The target is a pyridoxamine 5'-phosphate oxidase family protein from Actinomycetota.

Target sequence: MATWRAFEEEAPELAAEVKRRFLAHETHVLATLRRDGSPRVSGSEVAFHGPDLTFGSMPDARKADDLRRDGRCAIHAHPSDGDAKIAGVAEELTDPAARAAAGAEPEGEDYAFRLELTDAVLTTVDQERQLLIVRLWRPGRGVHVTERA

Starting nanobody (VHH) binder, numbered sequentially along the chain: QVQLVESGGGLVQPGGSLRLSCVASGFTSEEFLQTAFGWFRQAPGKEREGLSRIGRGTRGTTSYSDSVKGRFTISRDNAKNTVYLQMNSLKPEDTAVYYCARARIGGSGPDSFYYWGQGTQVTVSS

A model of the two together, with the target as the first chain:
């Protein structure tokens, strides 16, 4: 698993394109795991603070309960702006100094997480060649490019 | 330090227009892009009223209170770290001090606006 900074250092062009898509829209789709292991999707904002990608929500969200039980999650950038996805394990920030460093209220009631990334995927369309271009990054494995018709 | 500075207020006749500006100093471009903003106003003897919100991002979602919907337009220029409020069809009841404010980061749901500028006076009268 890796920080967002590690992703930027290992794959600067891919990280920039994924970040641009997350910064283009306010709300993205977060996937978490219910108690029985079934999927949940919800809206989520993301932010970039220091070396980290962070996210949080108002206190009453069921996604926080999911992540506290099992931190595995994925975030799809707003669907209308391409197919950028990241996945990893959410780490909750409960310490006031750590919350402040991530842009959250130090003593607030809302939950705050940072994402420890396991992978990132960007899918784009090459309109001229009518191909999907799939770029996959995983920590320490570089970027793998696949073209599909 | 992060500051919000409003400008563009003044005296205008009923039916007139004004454009307010809110310059966000002390923000990097990335910090500004990741920040939601709102416009508020307060008339003498009244509570502060929320008017409009613009969400973070290059295509931030906008919303308006019923009292200004259709007459006011919020926008942002991320290259200038500036938020605008275009006010059209102004009425005497729009007379107030207008404030720009920023929200904390958050998830889905209404933002809380905790950081205000100093305000700019708007007066609508014959």
């Amino acid at each position: 698993m890796a920080t967002w900074r590690a992703f930027e250092e290992e794959a600067p062009e891919l990280a920039a394109e994924v970040k641009r898509r997350f910064l283009a829209h306010e709300t993205h789709v977060l996937a978490t795991l219910r108690r029985d292991g079934s999927p949940r999707v919800s809206g989520s904002e993301v932010a970039f603070h220091g070396p980290d990608l962070t996210f949080g929500s108002m206190p009453d969200a069921r996604k926080a309960d999911d992540l506290r039980r099992d931190g595995r999650c994925a975030i799809h950038a707003h669907p209308s702006d391409g197919d950028a996805k990241i996945a990893g394990v959410a780490e909750e920030l409960t310490d006031p100094a750590a919350r402040a460093a991530a842009g959250a209220e130090p003593e607030g009631e809302d939950y705050a997480f940072r994402l420890e990334l396991t992978d990132a995927v960007l899918t784009t369309v090459d309109q001229e060649r009518q191909l999907l271009i799939v770029r996959l990054w995983r920590p320490g494995r570089g970027v793998h490019v696949t073209e599909r018709a | 330090q992060v500051q919000l500075v409003e400008s563009g207020g003044g005296l205008v006749q009923p039916g007139g227009s004004l454009r307010l500006s809110c310059v966000a100093s002390g923000f990097t471009s990335e910090e500004f892009l990741q920040t939601a903003f709102g416009w508020f106003r307060q008339a003498p003897g009244k509570e502060r009223e929320g008017l409009s919100r613009i969400g973070r991002g290059t295509r931030g979602t906008t919303s308006y209170s019923d009292s200004v919907k259709g007459r006011f337009t919020i926008s942002r220029d991320n290259a200038k770290n500036t938020v605008y409020l275009q006010m059209n069809s102004l009425k005497p009841e729009d007379t107030a001090v207008y404030y720009c404010a920023r929200a904390r980061i958050g998830g889905s749901g209404p933002d809380s606006f905790y950081y205000w500028g100093q305000g700019t006076q708007v007066t609508v009268s014959s």

All structures and binding outcomes here come from computation rather than experiment.

## Trial 1: T58S

With T58S in place, the target is predicted to be engaged worse than by the running best, here the starting design. In CDR2, binder T58 forms backbone-to-backbone hydrogen bonds with target L23 and A24, and its hydroxyl also bonds to the A24 backbone. The variant has no reliable pose. Serine keeps the hydroxyl, so threonine's methyl branch may help orient this segment.

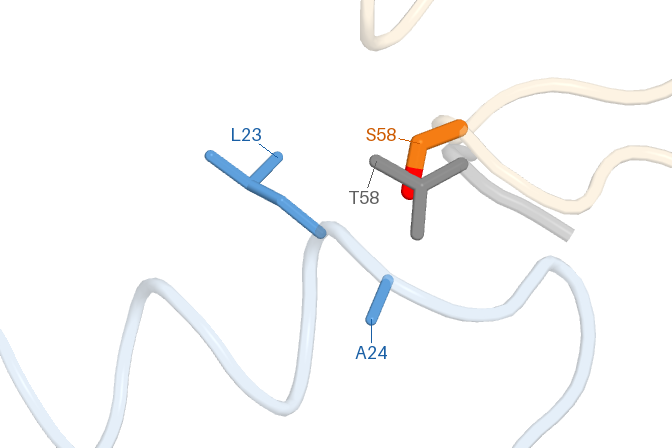
Binder T58S beside target L23 and A24, with the old side chain gray, the new one orange and target residues blue. Each close-up shows one of several predicted models, with close polar atoms joined by dashes; the discussion ignores those that don't recur across predictions.

## Trial 2: R56F+T58A+S108P

Following R56F+T58A+S108P, the complex shows greatly impaired predicted binding. Binder R56 lies against target E26 and hydrogen-bonds to the V46 backbone, while binder S108 only grazes target G43 and K63. The mutations remove a positive charge near an acid, delete the T58 hydroxyl and constrain CDR3. Any of these could matter, and the variant cannot be placed with confidence.

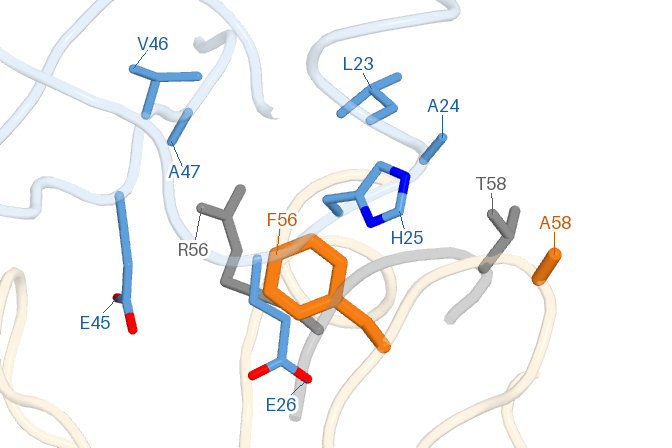
Binder R56F and T58A near target L23, A24, E26 and V46.

## Trial 3: R59T+I105F

The R59T+I105F variant's predicted binding is stronger than that of the running best. Binder T59 keeps arginine's backbone bond to target A24 and its packing against H25, adding hydrogen bonds to both. In CDR3, I105 rested against target G103, whereas F105 spreads across target E45, V46, A47, T54, F55 and G56. The binder G106 backbone also gains a bond to target E45. Both a short polar side chain and a broad ring plausibly help, though their effects cannot be separated. Both are carried forward.

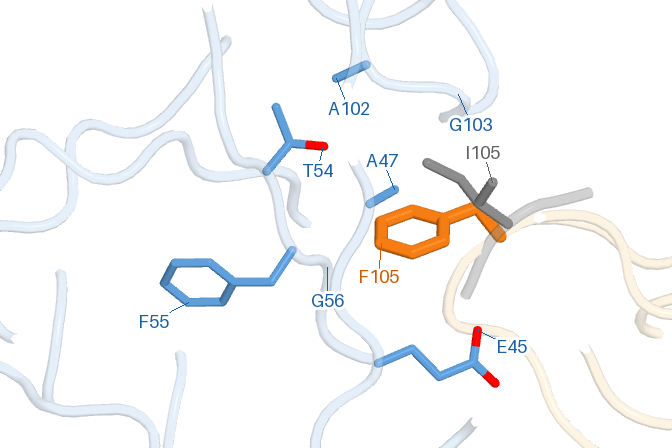
Binder I105F among target E45, A47, T54, F55, G56 and G103.

## Trial 4: Q34I+T59S

With Q34I+T59S in place, modelled engagement is far worse than for the running best. In CDR1, binder Q34 sits against target L23 and A47 and hydrogen-bonds to the F48 backbone, which an isoleucine side chain cannot do. Serine at binder position 59 may also hold target A24 and H25 less firmly. No dependable pose emerges to distinguish these explanations.

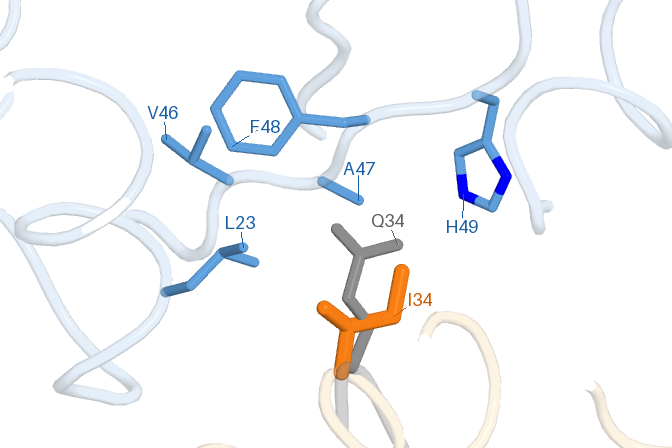
Binder Q34I, laid onto the earlier design's pose, near target L23, A47 and F48.

## Trial 5: F37Y+G106V+S112E

Following F37Y+G106V+S112E, the complex shows improved predicted binding. Binder position 106 trades its backbone bond to target E45 for light contact with A47 and G56. Binder R56 gains a backbone hydrogen bond to target E26, and binder F105 leaves target E45. Positions 37 and 112 make no lasting target contact before or after. The contacts do not clearly explain the gain, and all three mutations are carried forward.

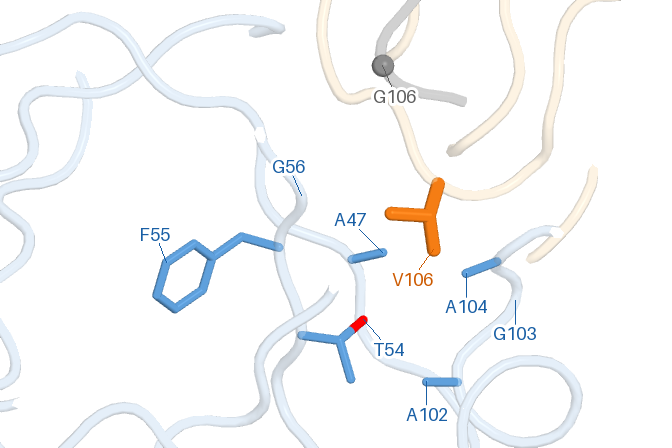
Binder G106V near target A47, F55 and G56, with the old binder laid onto the new pose.

## Trial 6: L33G+R53H+G55D

For the L33G+R53H+G55D variant, computed binding is far weaker than that of the running best. Binder L33 packs against target L23, binder R53 forms a salt bridge with target E26, and binder G55 brushes that same acid. The variant's pose is uncertain, but it probably loses hydrophobic contact and the salt bridge while bringing a repelling charge toward E26.

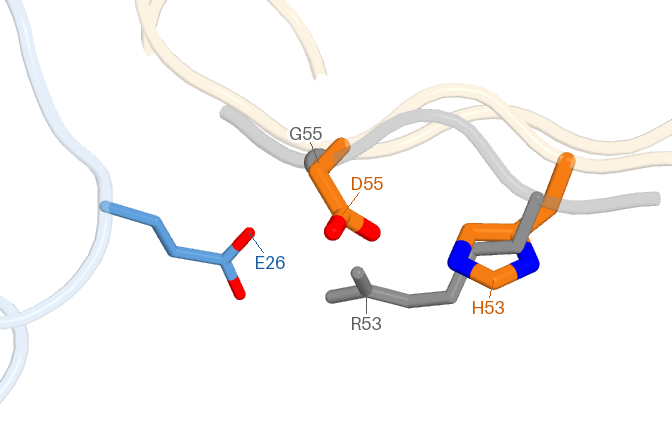
Binder G55D and R53H around target E26.

## Trial 7: L33Y

With L33Y in place, the target is predicted to be engaged far worse than by the running best. Tyrosine retains leucine's packing against target L23 and adds a hydrogen bond to its backbone. Other contacts appear too, but binder R56 loses its backbone bond to target E26, and binder T59 stops packing against target H25. The larger ring may shift neighbouring CDR2, although these changes hardly explain so large a drop.

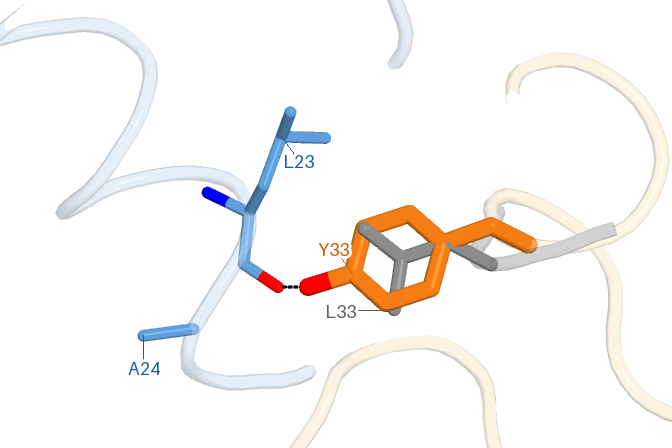
Binder L33Y beside target L23 and A24.

## Trial 8: T58S+G60D

Following T58S+G60D, the modelled complex shows impaired binding. Binder S58 keeps the backbone pairing with target L23 and A24 but lacks threonine's side-chain bond to A24. Hydrogen bonds from binder R56 to target E26 and binder T59 to target H25 also disappear. Position 60 has no stable contact as either residue. Since T58S alone was unfavorable in trial 1, it probably contributes here.

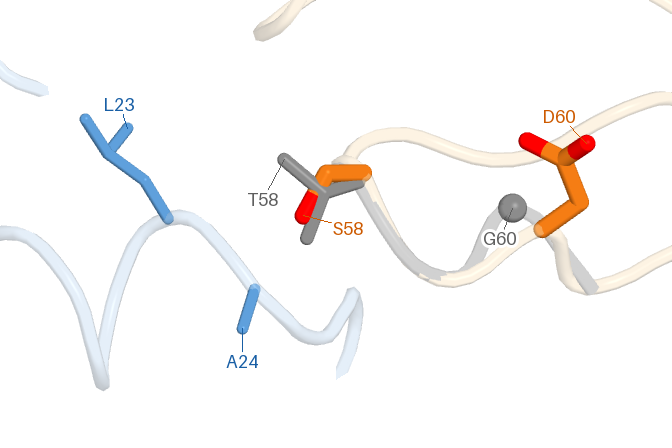
Binder T58S and G60D with target L23 and A24.

## Trial 9: G107A+S108F

The G107A+S108F variant is expected to bind more weakly than the running best. Binder A107 settles against target G56, which glycine only skimmed. Binder S108 had a backbone pairing with target M58 and a hydrogen bond to target D110, and F108 replaces these with packing against target G43 and M58. The added nonpolar contact apparently does not repay the lost bonds.

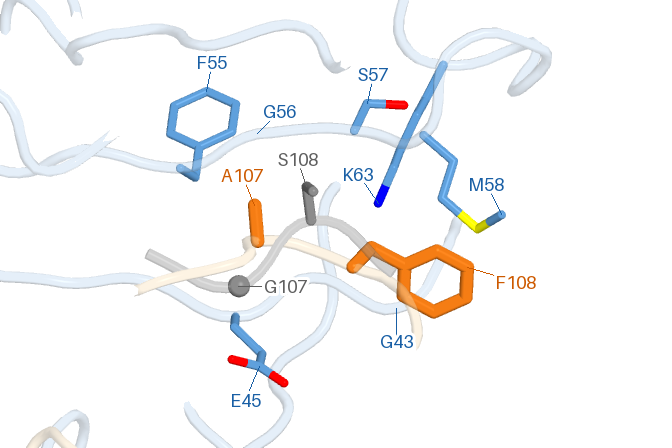
Binder S108F and G107A near target G43, G56, S57 and M58.

## Trial 10: G55S+T58S+T59G

With G55S+T58S+T59G in place, predicted engagement is far worse than for the running best. Binder S55 makes fuller contact with target E26 than glycine did. However, binder S58 only grazes target A24, and G59 has no persistent contact. The hydrogen bonds from both threonines to target L23, A24 and H25 are gone, which is the likeliest cause.

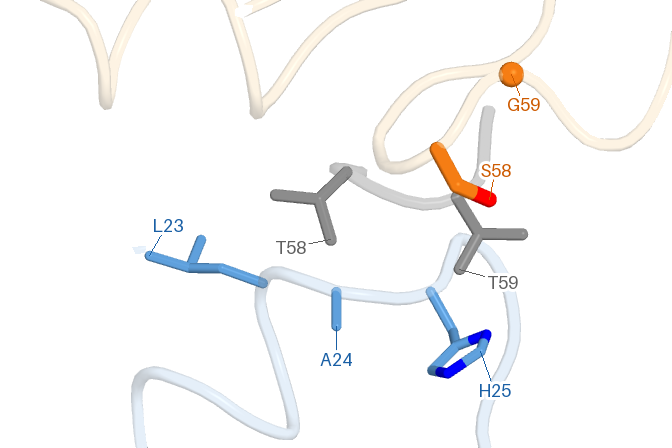
Binder T58S and T59G beside target L23, A24 and H25.

## Trial 11: L33E+T58S+Y114A

Following L33E+T58S+Y114A, the complex shows severely impaired computed binding. Glutamate puts a charge where binder L33 met hydrophobic target L23, and alanine cannot reproduce the hydrogen bond from binder Y114 to target E105. These changes may compound the cost of T58S, but there is no trustworthy pose to inspect.

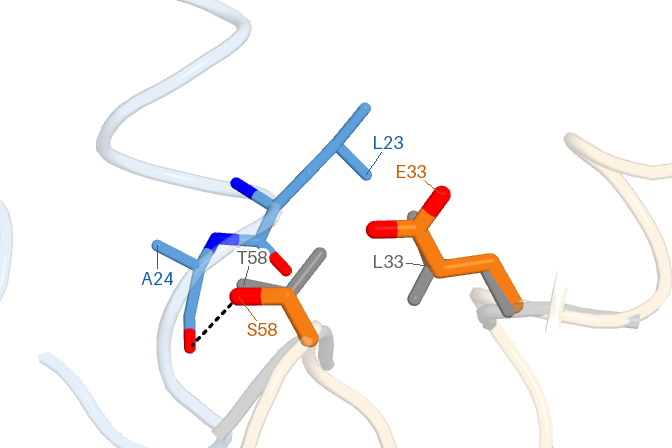
Binder T58S and L33E near target L23 and A24.

## Trial 12: R53F+G55E+S108D

For R53F+G55E+S108D, predicted binding is far weaker than that of the running best. The mutations remove binder R53's salt bridge to target E26 and introduce an acid nearby. Another acid replaces binder S108, a hydrogen-bond partner of target D110. Repulsion at both sites is plausible, though the variant has no well-defined placement.

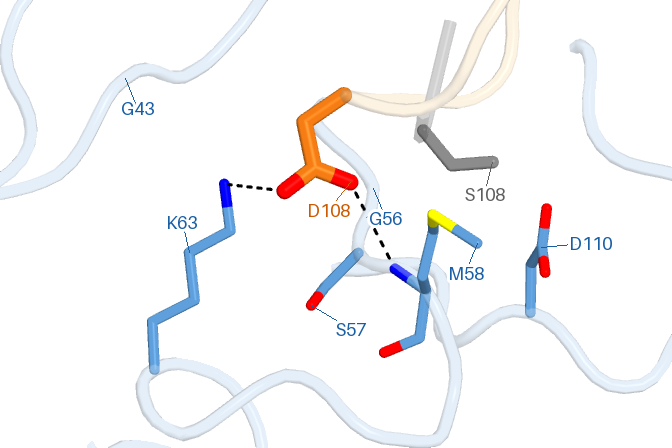
Binder S108D near target S57, M58, K63 and D110.

## Trial 13: G57Y

With G57Y in place, the target is expected to be engaged far worse than by the running best. Binder G57 has only slight contact with target L23 and A24. Tyrosine packs against target L23 and E26 and bonds to the V46 backbone, but binder L33 and Q34 lose their packing with L23, and binder T58 loses its backbone pairing with A24. The ring seems to make its contacts by displacing more useful ones.

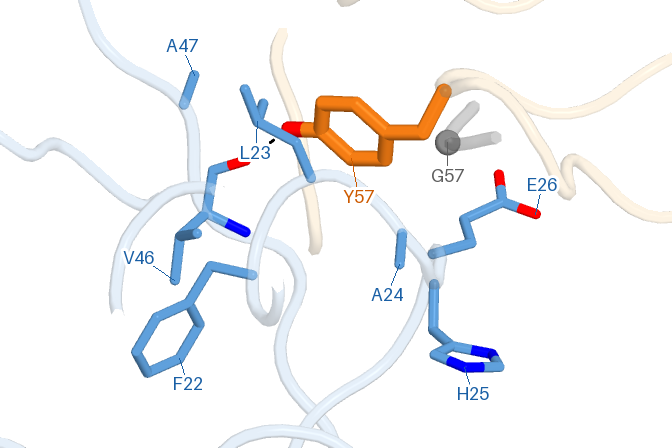
Binder G57Y among target L23, A24, E26 and V46.

## Trial 14: P110G

Following P110G, the complex shows improved predicted binding. Binder P110 rested against target M58, which glycine scarcely reaches. In exchange, binder G107 gains a backbone pairing with target G56, binder V106 packs against target A104, and binder Q34 against target F48. Removing proline's constraint may let CDR3 settle more closely onto the target. P110G is carried forward.

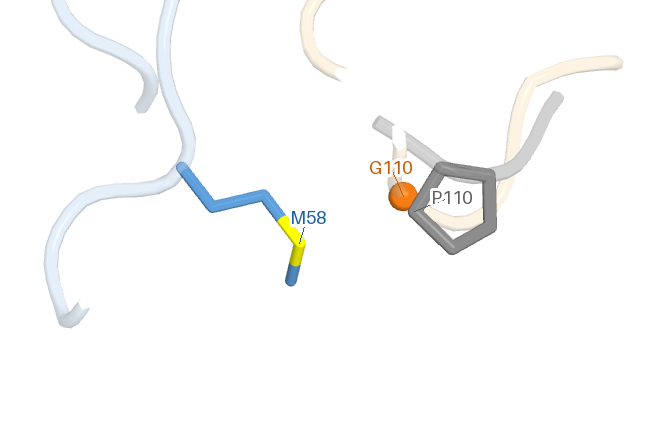
Binder P110G beside target M58.

## Trial 15: R53W+R56N+T58Q

The R53W+R56N+T58Q variant's modelled binding is far weaker than that of the running best. Binder R53 forms a salt bridge with target E26, and binder R56 now bridges both E26 and E45. Neither replacement is charged, and glutamine may disturb the backbone pairing of binder position 58 with target L23 and A24. Without a reliable pose, the share of each mutation is unclear.

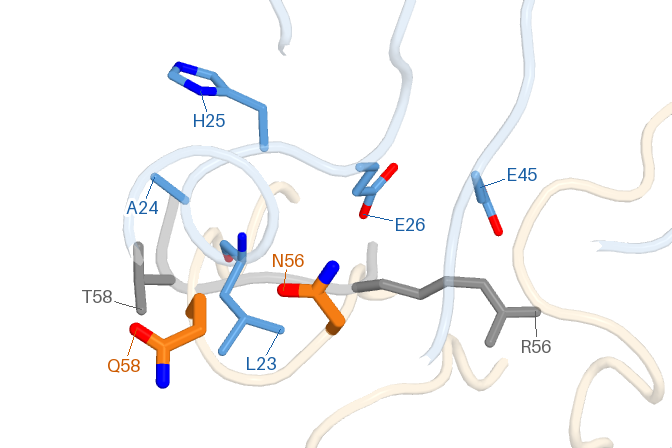
Binder R56N and T58Q near target L23, A24, E26 and E45.

## Trial 16: R56K+G110D

With R56K+G110D in place, computed engagement is far worse than for the running best. Binder K56 keeps the salt bridge to target E45 and bonds to the V46 backbone, but loses the bridge to E26. Binder D110, like glycine, only brushes target M58. Target E105 loses contacts with binder R104 and Y115 and meets Y114 instead. Arginine's broad charged group may span two acids better than lysine can, although the new aspartate could equally be unsettling CDR3.

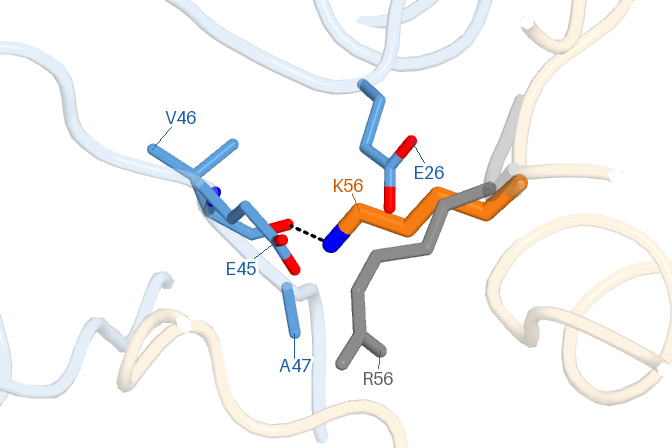
Binder R56K near target E26, E45, V46 and A47.

## Trial 17: Y114G

Following Y114G, the complex shows impaired predicted binding. Binder Y114 has no steady contact in the running best, and glycine makes none either. Elsewhere, binder F105 trades target H49 for G56 and A104, binder V106 loses target F55 and G103, and binder D111 approaches the like-charged target E45. The tyrosine may therefore support the shape of CDR3.

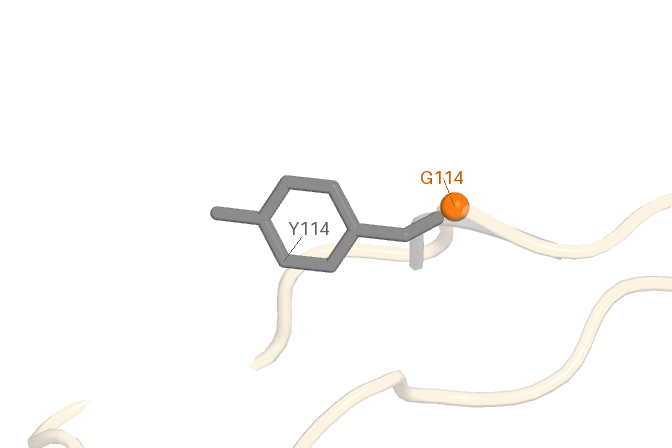
Binder Y114G, with no target residue close enough to be drawn.

## The final design

The overall best is the trial 14 design, which carries F37Y+R59T+I105F+G106V+P110G+S112E. It is predicted to bind far better than the start, with a confidently modelled interface.

Final sequence: QVQLVESGGGLVQPGGSLRLSCVASGFTSEEFLQTAYGWFRQAPGKEREGLSRIGRGTTGTTSYSDSVKGRFTISRDNAKNTVYLQMNSLKPEDTAVYYCARARFVGSGGDEFYYWGQGTQVTVSS

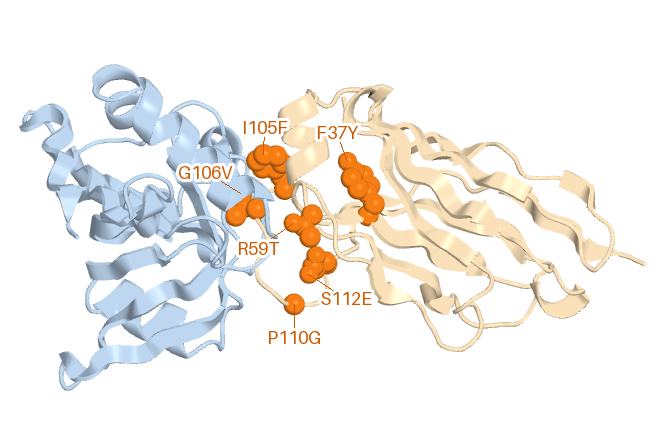
The whole final complex, with the target pale blue, the binder pale orange and side chains that differ from the start as orange spheres.

## What this target wants from a binder

In CDR2, the predictions favor arginines at binder positions 53 and 56, facing the acidic patch of target E26 and E45. They also favor threonines at 58 and 59, hydrogen-bonding along target L23, A24 and H25. In CDR1, binder E30 pairs with target K19, L33 offers a modest hydrophobic side chain to target L23, and Q34 supplies an amide to the target F48 backbone.

In CDR3, the favored design has aromatic F105 against target A47, F48, H49 and G103, and compact, hydrophobic V106 against target F55, G103 and A104. Small binder residues G107 and S108 hydrogen-bond to target G56 and D110, respectively. Binder R104 forms a salt bridge with target D110, and binder Y115 bonds to target E105. Glycine at binder position 110 and tyrosine at 114 seem to help indirectly, through loop shape.

The predictions disfavor bulky rings at binder positions 33 and 57 and serine at 58. On the evidence of combined mutations, they also argue against replacing the CDR2 arginines at 53 and 56 or placing acids near target E26 and D110. Above all, they favor additions that preserve the CDR2 hydrogen bonds and salt bridges.